Editing an antibody Fv against a colicin E3-like ribonuclease domain

The target, a bacterial colicin E3-like ribonuclease domain-containing protein: MPDGGGEDRKENPNKSESPTWKDKKMKNEGNGVKSTGKGKKKRFYDWDYTHNDIEVYDRNRRHLGSMNPTTGKMYKGPVKGRVLPK

The starting Fv: VH: EVQLVQSGAEVKKPGESLKISCKGSGYSFDFILMGWVRQMPGKGLEWMGDIFLFKLDTTYSEKFKVQVTISADKSISTAYLQWSSLKASDTAMYYCARWVDILLNGKSIYEAYWGQGTLVTVSS VL: DIVMTQTPLSLSVTPGQPASISCRSSQSLLDDSGDTDLHWYLQKPGQSPQLLIYKASNRFSGVPDRFSGSGSGTDFTLKISRVEAEDVGVYYCSQDYDDSDTFGQGTKVEIK

Backbone model:
């Protein structure tokens, strides 16, 4: 085990262990998608199995970036043109 | 530390145009709404509209929709409120505000910060 | 637009005594996440508004614990357990439930 640095790359929890993903305030939208808020403040959330993080979208399903699944902080910016299907 | 700094007070005549500004600092992601609130002398607060800085989507109060234009330059974190032709009835204090509804560690947290206000006086 | 109605519109309080301000919305402010989209602001004389309580009952950072918010649905209350001189000003409730935000009329709090 390296001197405190090496474990950081494996810090993201699985979906079932993510405190952010499991928060009761996130409403299930079906097809594995969750949401919070309403109107212009509505956000959609989709789990990214490749990086074990949370993709975040606005009310128009346009990509806003990625969220840390433990802290809930946004840490990656949007991918141009990415949308949440349906 | 989040700060909103507005442009200085204005004394104008009816019919003149005006654009006032609100610059935000205290870096955050582009998920914020920046907007404008009018307070006429001796009166309460009136939300005029806001802009979602990420995609520059605007939302207006129906009362103000045709009277003002809200815009932004997100590269400098600045929102604008603009009149093409001022009226005496536009005399008021104008506040900008920044609203963020944050999902932090699965908790929905709300933040609101206000600028210092811009007094606009319109008189003949 | 959602109409926000505050009562009273004016309140004169002896220092150290409690104060209570009511806000009623024309429809429920409970959103799909289970949050209540009702917030309270104080505008002190000569100052910008400042956030006191968000989502009905949560104190914003730096707000003294003598301030509390309660209520659900359409009926909300802001309480000040012991009014201090620095608490004078106009209190506003607001909603951001839908795309059009609105404020109550304001409640002016003065010291007797």
């Amino acid at each position: 085990m390296p001197d405190g640095g090496g474990e950081d790359r494996k810090e993201n929890p699985n979906k079932s262990e993510s405190p952010t993903w499991k928060d009761k305030k996130m409403k299930n939208e079906g097809n594995g998608v969750k949401s919070t808020g309403k109107g212009k403040k509505k956000r959609f959330y989709d789990w990214d199995y490749t990086h074990n993080d949370i993709e975040v979208y606005d009310r128009n399903r346009r990509h806003l970036g990625s969220m840390n699944p433990t802290t809930g902080k946004m840490y990656k910016g949007p991918v141009k043109g990415r949308v949440l299907p349906k | 530390e989040v700060q909103l700094v507005q442009s200085g007070a204005e004394v104008k005549k009816p019919g003149e145009s005006l654009k006032i500004s609100c610059k935000g600092s205290g870096y955050s992601f582009d998920f914020i709404l920046m907007g404008w609130v009018r307070q006429m002398p001796g009166k309460g607060l009136e939300w005029m509209g806001d802009i979602f800085l990420f995609k520059l989507d605007t939302t207006y109060s129906e009362k103000f929709k045709v009277q003002v234009t809200i815009s932004a330059d997100k590269s400098i974190s600045t929102a604008y409120l603009q009149w093409s032709s001022l009226k005496a009835s536009d005399t008021a204090m104008y506040y900008c505000a920044r609203w963020v509804d944050i999902l932090l560690n699965g908790k929905s947290i709300y933040e609101a910060y206000w600028g210092q206000g811009t007094l606009v006086t319109v008189s003949s | 637009d959602i109409v926000m109605t505050q009562t009273p519109l004016s309140l004169s309080v002896t220092p150290g005594q409690p104060a209570s301000i009511s806000c009623r919305s024309s429809q429920s402010l409970l959103d799909d996440s289970g949050d209540t989209d009702l917030h309270w602001y104080l505008q002190k004389p000569g100052q910008s508004p400042q956030l006191l309580i968000y989502k009905a009952s949560n104190r914003f950072s730096g707000v003294p614990d003598r301030f509390s918010g309660s209520g659900s649905g359409t009926d909300f209350t802001l309480k000040i357990s012991r009014v201090e001189a620095e608490d004078v000003g106009v209190y506003y409730c607001s909603q951001d439930y839908d795309d059009s935000d609105t404020f109550g009329q304001g409640t002016k709090v003065e010291i007797k």

The site combined a basic surface with a hydrophobic patch. Target K25, K27, K40, K41, R59 and R62 formed salt bridges with antibody aspartates, while target L64, M74, Y75 and P78 lay against heavy-chain phenylalanines. Numbering is sequential along each chain.

All structures here were computed, and every ranking reflects a prediction of binding rather than a measurement. Each round edited the best design so far, called the parent.

Round 1. Heavy-chain L103→K and N105→G ranked far lower than the parent. These CDR-H3 positions had rested against target M26 and T71, respectively, and the variant could not be placed reliably. A charge beside methionine or a more flexible loop could have been responsible.

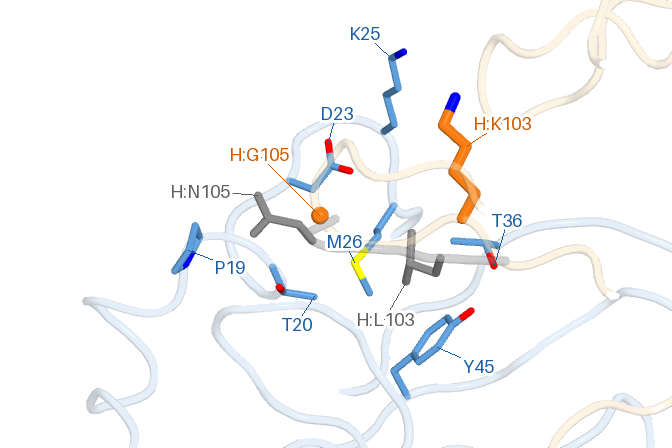
Heavy-chain L103→K and N105→G near target P19, D23, K25 and M26, with old side chains gray, new ones orange and target residues blue. Each close-up shows one of several predicted models, with close polar atoms joined by dashes; only those that persist from model to model count as bonds in the text.

Round 2. With heavy-chain S108→R and light-chain Y97→R, the design ranked far lower. The serine had grazed target K25, and the tyrosine had lain against target K38. No dependable model of the complex emerged, but two arginines introduced near lysines suggested charge repulsion.

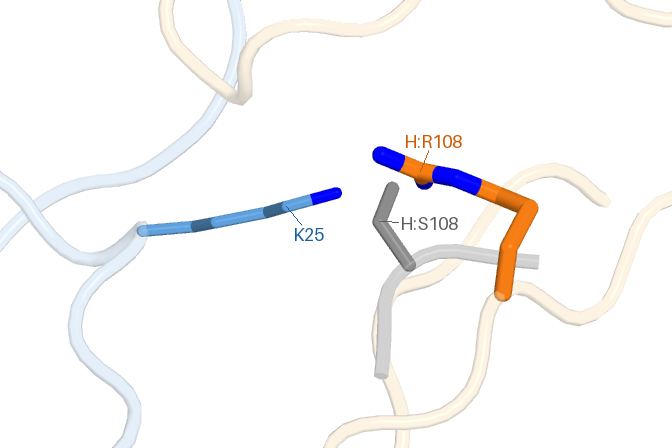
Heavy-chain S108→R beside target K25.

Round 3. Heavy-chain L33→E and Y110→E, together with light-chain Y97→T, also ranked far lower. Heavy-chain L33 had contacted target K40 and K41, heavy-chain Y110 had just reached K41, and light-chain Y97 had covered target K38. The new arrangement was uncertain, but adding acids near lysines apparently did not make up for removing nonpolar surface.

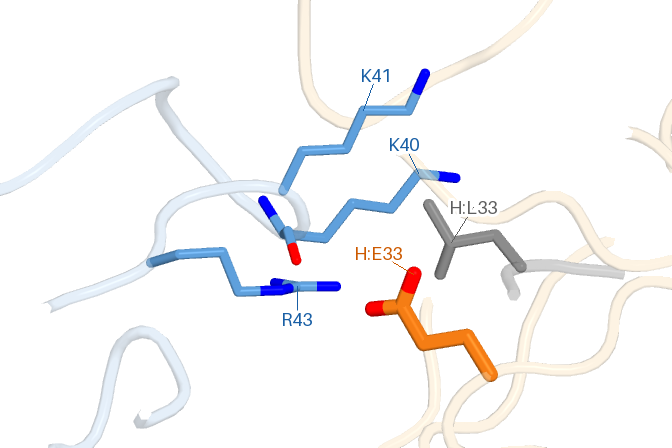
Heavy-chain L33→E with target K40, K41 and R43.

Round 4. Light-chain Y97→W and D99→W gave a variant that ranked far lower. In the parent's CDR-L3, Y97 met target K38, while D99 hydrogen-bonded with target K40 and paired with target R59. The variant had no trustworthy pose; two bulky rings may have crowded the loop while removing a useful charge.

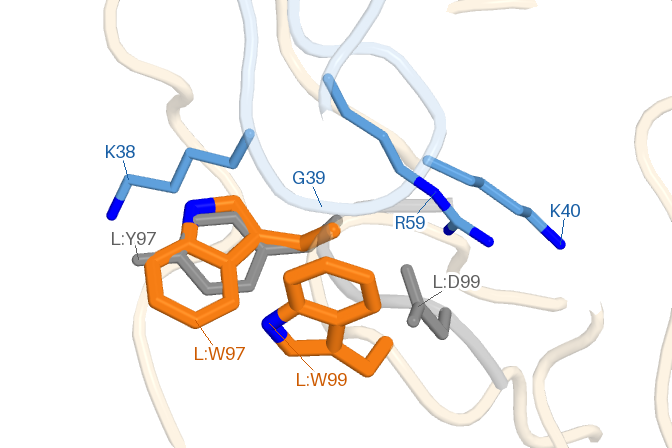
Light-chain Y97→W and D99→W with target K38, G39, K40 and R59.

Round 5. Light-chain S33→H with D96→P ranked far lower. The serine had only skimmed target K25, T36 and G37, but the aspartate had formed a salt bridge with target K41. Proline removed that charge and may have distorted CDR-L3, although the variant's placement was too uncertain to tell.

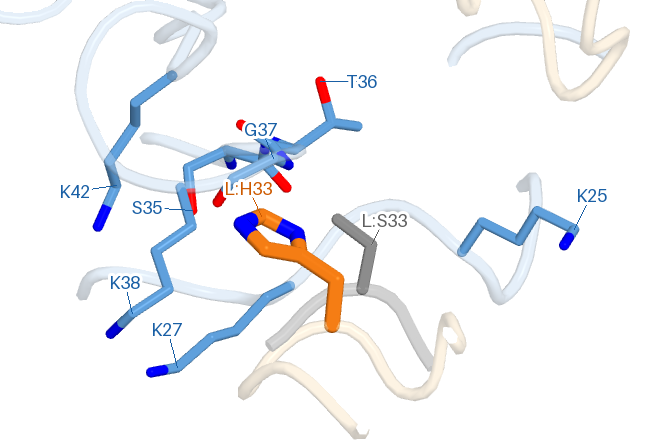
Light-chain S33→H, laid onto the parent's pose, near target K25, T36 and G37.

Round 6. Heavy-chain W99→E and N105→P ranked higher, and the variant became the parent. The tryptophan had made no consistent contact, whereas the glutamate formed a salt bridge with target K41. Heavy-chain position 105 shifted from target T71 to P19, and heavy-chain S108 settled against target K25. An extra acid facing this basic surface plausibly helped, but neither edit was tested alone.

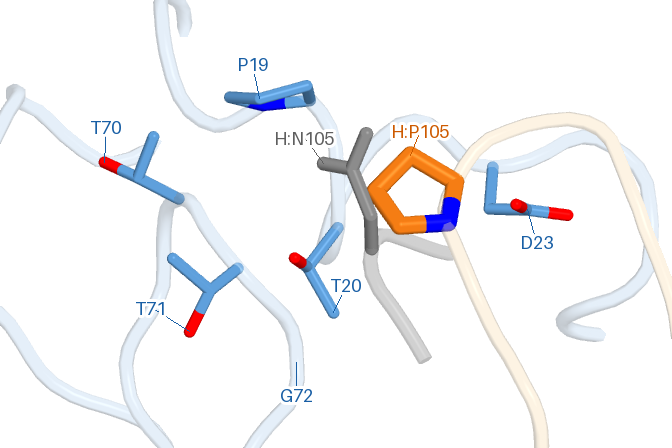
Heavy-chain N105→P near target P19, D23, T70 and T71.

Round 7. Heavy-chain F31→L and the reversal P105→N ranked higher, and both were carried forward. The leucine kept the ring's contacts with target R43, L64 and M74 but not V56. The asparagine only brushed target P19, where proline had packed, and heavy-chain L103 gained contact with target D23. The smaller leucine may have fitted the patch more comfortably, though the contacts did not clearly explain the gain.

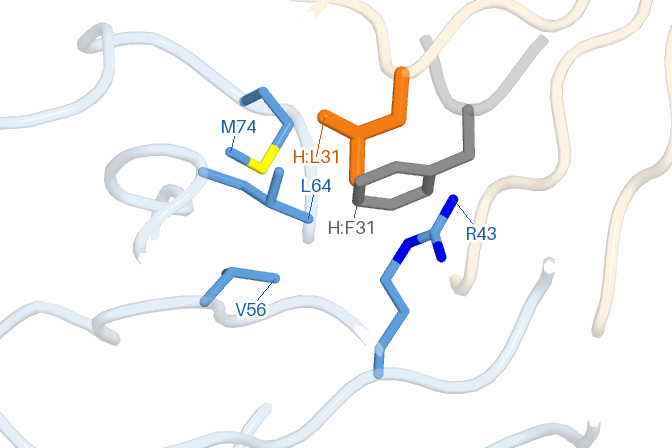
Heavy-chain F31→L among target R43, V56, L64 and M74.

Round 8. After heavy-chain D50→W and N105→Y, the design ranked far lower. The tryptophan still touched target K40 but could not replace the aspartate's salt bridge. The tyrosine gained packing against target T70 and T71 and a main-chain hydrogen bond with T71. These gains, and new salt bridges elsewhere, apparently could not offset putting bulk in place of an acid beside K40.

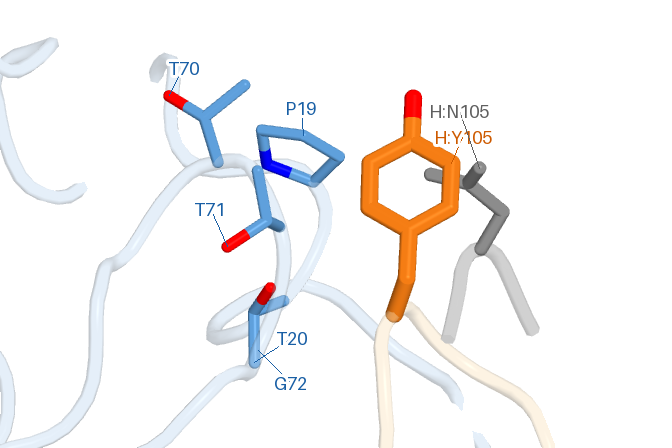
Heavy-chain N105→Y near target P19, T70 and T71.

Round 9. Heavy-chain F29→K combined with L31→F ranked far lower. Heavy-chain F29 had spread across target M74, Y75, K76 and G77, whereas lysine scarcely reached M74. The phenylalanine at heavy-chain 31 kept target R43 and L64 but lost M74. Weaker CDR-H1 coverage of the hydrophobic patch was the likely cost.

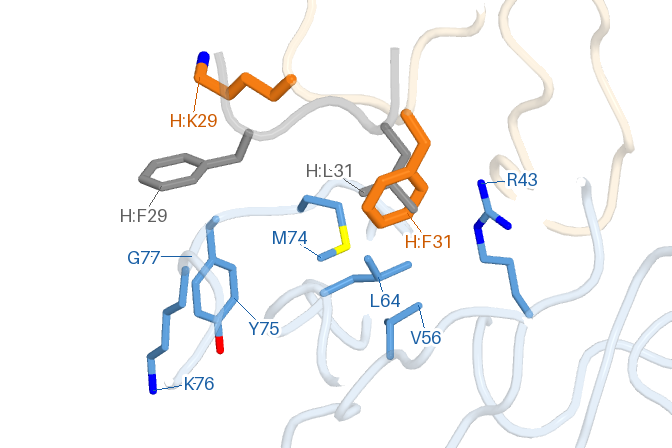
Heavy-chain F29→K and L31→F with target R43, L64, M74 and Y75.

Round 10. The pair of heavy-chain L31→G and L103→I ranked far lower. Glycine gave up target L64 and M74 and hardly touched R43. Isoleucine kept target D23 but exchanged K25 and M26 for T36, and heavy-chain K55 lost its contacts with target H63 and L64. Both edits reduced contact with hydrophobic residues, so either could have mattered.

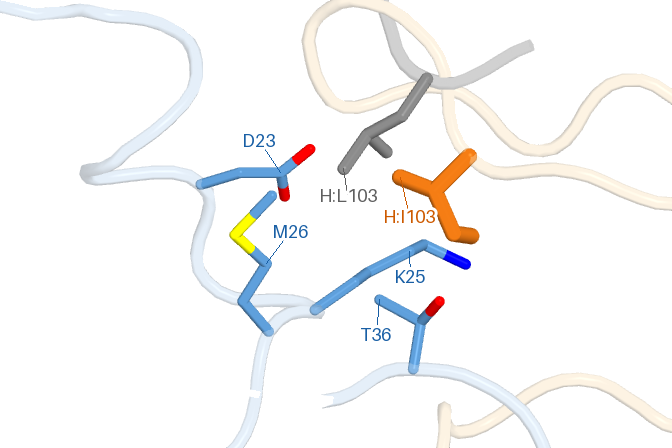
Heavy-chain L103→I with target D23, K25, M26 and T36.

Round 11. A variant carrying heavy-chain L31→R and T59→R ranked far lower. The leucine had sat against target R43, L64 and M74, and the threonine against target K40. The complex could not be modelled confidently, but each arginine was introduced near an existing positive charge, making repulsion plausible.

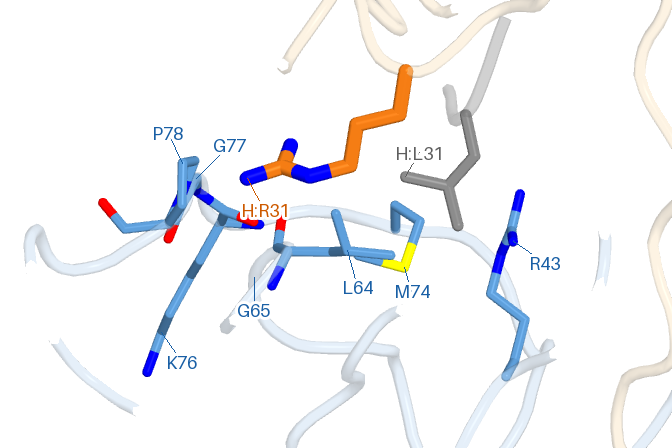
Heavy-chain L31→R, laid onto the parent's pose, near target R43, L64 and M74.

Round 12. Heavy-chain D30→T and F54→V, with light-chain D31→Y, ranked higher and gave the new parent. The threonine, like the aspartate before it, only grazed target M74. The valine kept target L64 and added P78, and the tyrosine reached target K38 from a position that had lacked a stable contact. A few contacts elsewhere lapsed, including heavy-chain L33 with target K40. The new packing may have helped, but no single edit could be credited.

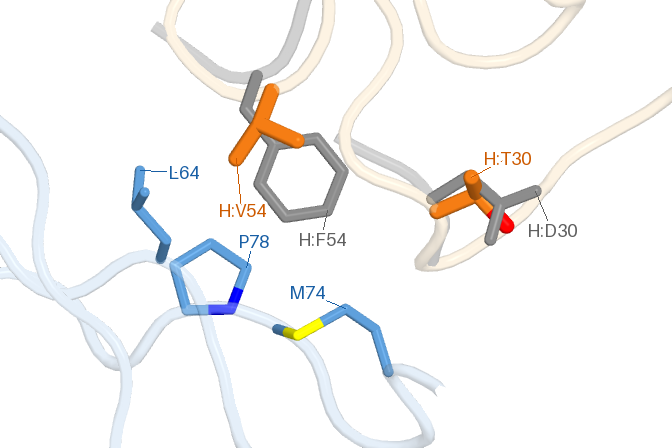
Heavy-chain F54→V and D30→T with target L64, M74 and P78.

Round 13. Heavy-chain V54→I and light-chain Y31→T ranked about level with the parent, which was retained. Isoleucine met target L64 and P78 just as valine had. Threonine lost target K38, while light-chain S33 gained a backbone hydrogen bond to target K25. The tyrosine's contact thus seemed either dispensable or compensated.

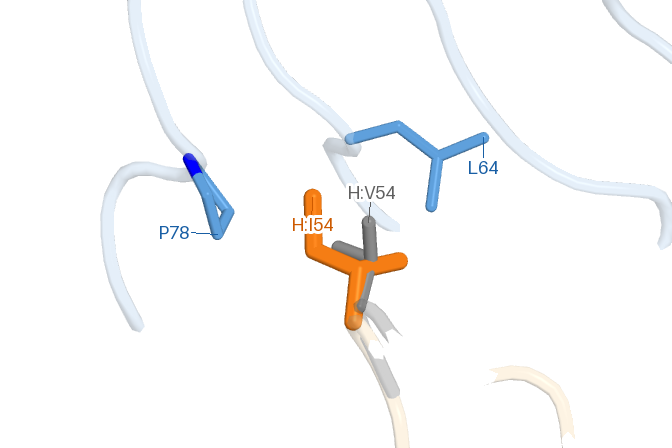
Heavy-chain V54→I beside target L64 and P78.

Round 14. Together, heavy-chain D57→N, D101→S and L104→Y ranked far lower. The first two edits removed salt bridges to target R62 and K41, and heavy-chain G106 lost its hydrogen bond to target D23. The tyrosine gained packing against target T71, and the asparagine relieved a close approach of like charges at target D58. The lost charge pairs probably outweighed both benefits.

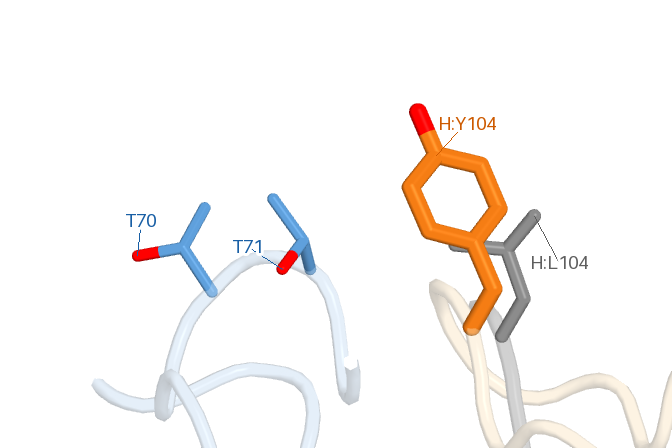
Heavy-chain L104→Y beside target T70 and T71.

Round 15. Heavy-chain L104→T with light-chain D99→Q ranked far lower. The threonine turned a glancing contact with target T71 into a hydrogen bond to its backbone. The glutamine replaced the salt bridge to target R59 with a hydrogen bond and lost the bond to the backbone of target K40. Heavy-chain V54 also left target P78. A longer, neutral side chain may have been a poor substitute for aspartate.

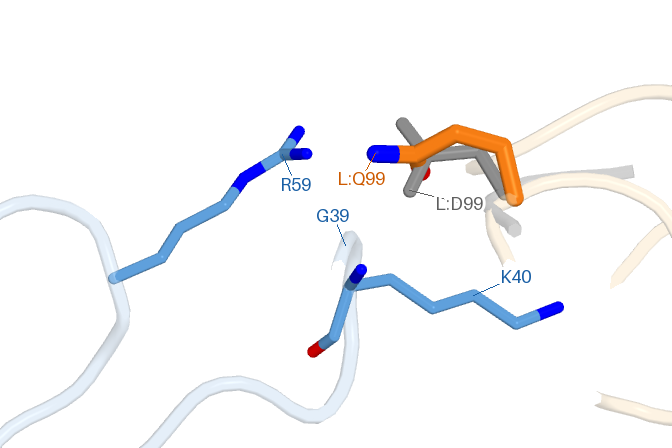
Light-chain D99→Q with target G39, K40 and R59.

Round 16. With heavy-chain L31→F and light-chain Y31→H and S33→D, the design ranked far lower. The histidine kept target K38, and the aspartate engaged target K25 without a salt bridge. The phenylalanine reached target V56 and M67 but left L64, while heavy-chain F29 lost target Y75 and heavy-chain V54 lost target P78. The larger ring may have displaced its neighbours, although the light-chain edits could also have contributed.

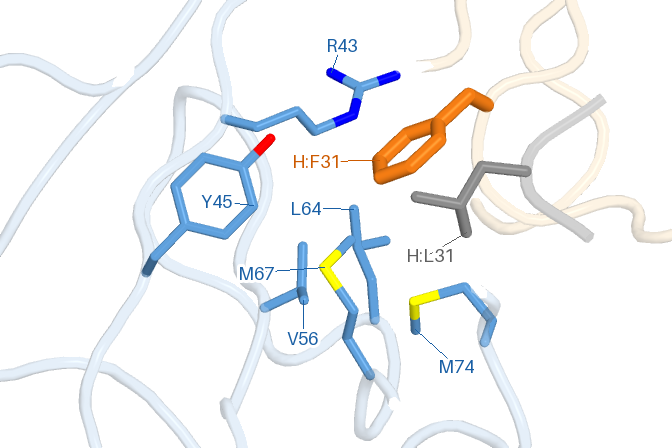
Heavy-chain L31→F among target R43, V56, L64, M67 and M74.

Round 17. Heavy-chain D101→S and light-chain D99→N ranked far lower. The serine lost target K41, and heavy-chain G106 again lost its bond to target D23. The asparagine preserved the hydrogen bonding with target K40 but held target R59 by a hydrogen bond instead of a salt bridge. This suggested that negative charge mattered at one or both positions.

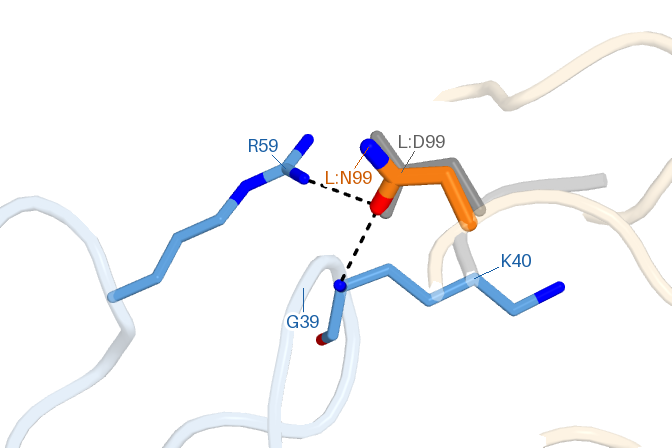
Light-chain D99→N with target G39, K40 and R59.

The best design came from round 12. It ranked far higher than the start, had a confidently predicted interface, and carried heavy-chain D30→T, F31→L, F54→V and W99→E with light-chain D31→Y.

Its sequence: VH: EVQLVQSGAEVKKPGESLKISCKGSGYSFTLILMGWVRQMPGKGLEWMGDIFLVKLDTTYSEKFKVQVTISADKSISTAYLQWSSLKASDTAMYYCAREVDILLNGKSIYEAYWGQGTLVTVSS VL: DIVMTQTPLSLSVTPGQPASISCRSSQSLLYDSGDTDLHWYLQKPGQSPQLLIYKASNRFSGVPDRFSGSGSGTDFTLKISRVEAEDVGVYYCSQDYDDSDTFGQGTKVEIK

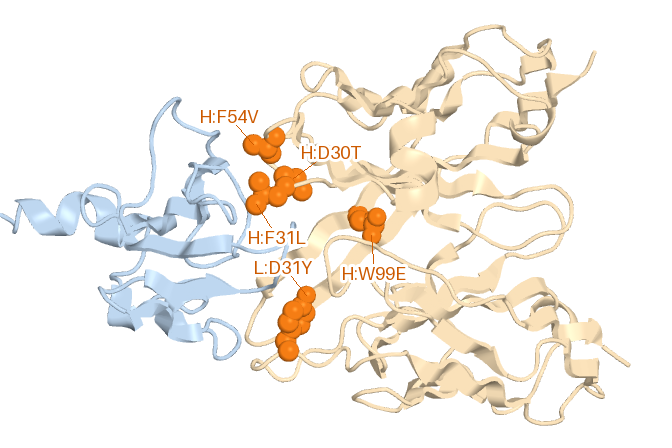
The final complex, with the target pale blue, the antibody pale orange and side chains that differ from the start as orange spheres.

Against this target, the predictions favored aspartates facing the basic surface. Heavy-chain D50 and light-chain D101 paired with target K40, and heavy-chain D101 and light-chain D96 with target K41. Light-chain D35, D32 and D99 met target K25, K27 and R59, respectively, and heavy-chain D57 met target R62. Heavy-chain E99 was retained, but its salt bridge came and went and was absent from the final model.

On the hydrophobic patch, they favored an aromatic ring at heavy-chain 29, leucine at 31 and a branched aliphatic residue at 54, alongside heavy-chain F52. Nonpolar surface also lay along the target's lysines, with heavy-chain L33 against K41, heavy-chain L103 against K25 and M26, and light-chain Y97 against K38.

The predictions disfavored adding positive charge, replacing salt-bridging aspartates with neutral residues, and putting glycine or a charged residue on the hydrophobic patch. Extra contacts around target T71 did not rescue variants that lost such aspartates. Because edits always came in groups, each single-position preference remained an inference.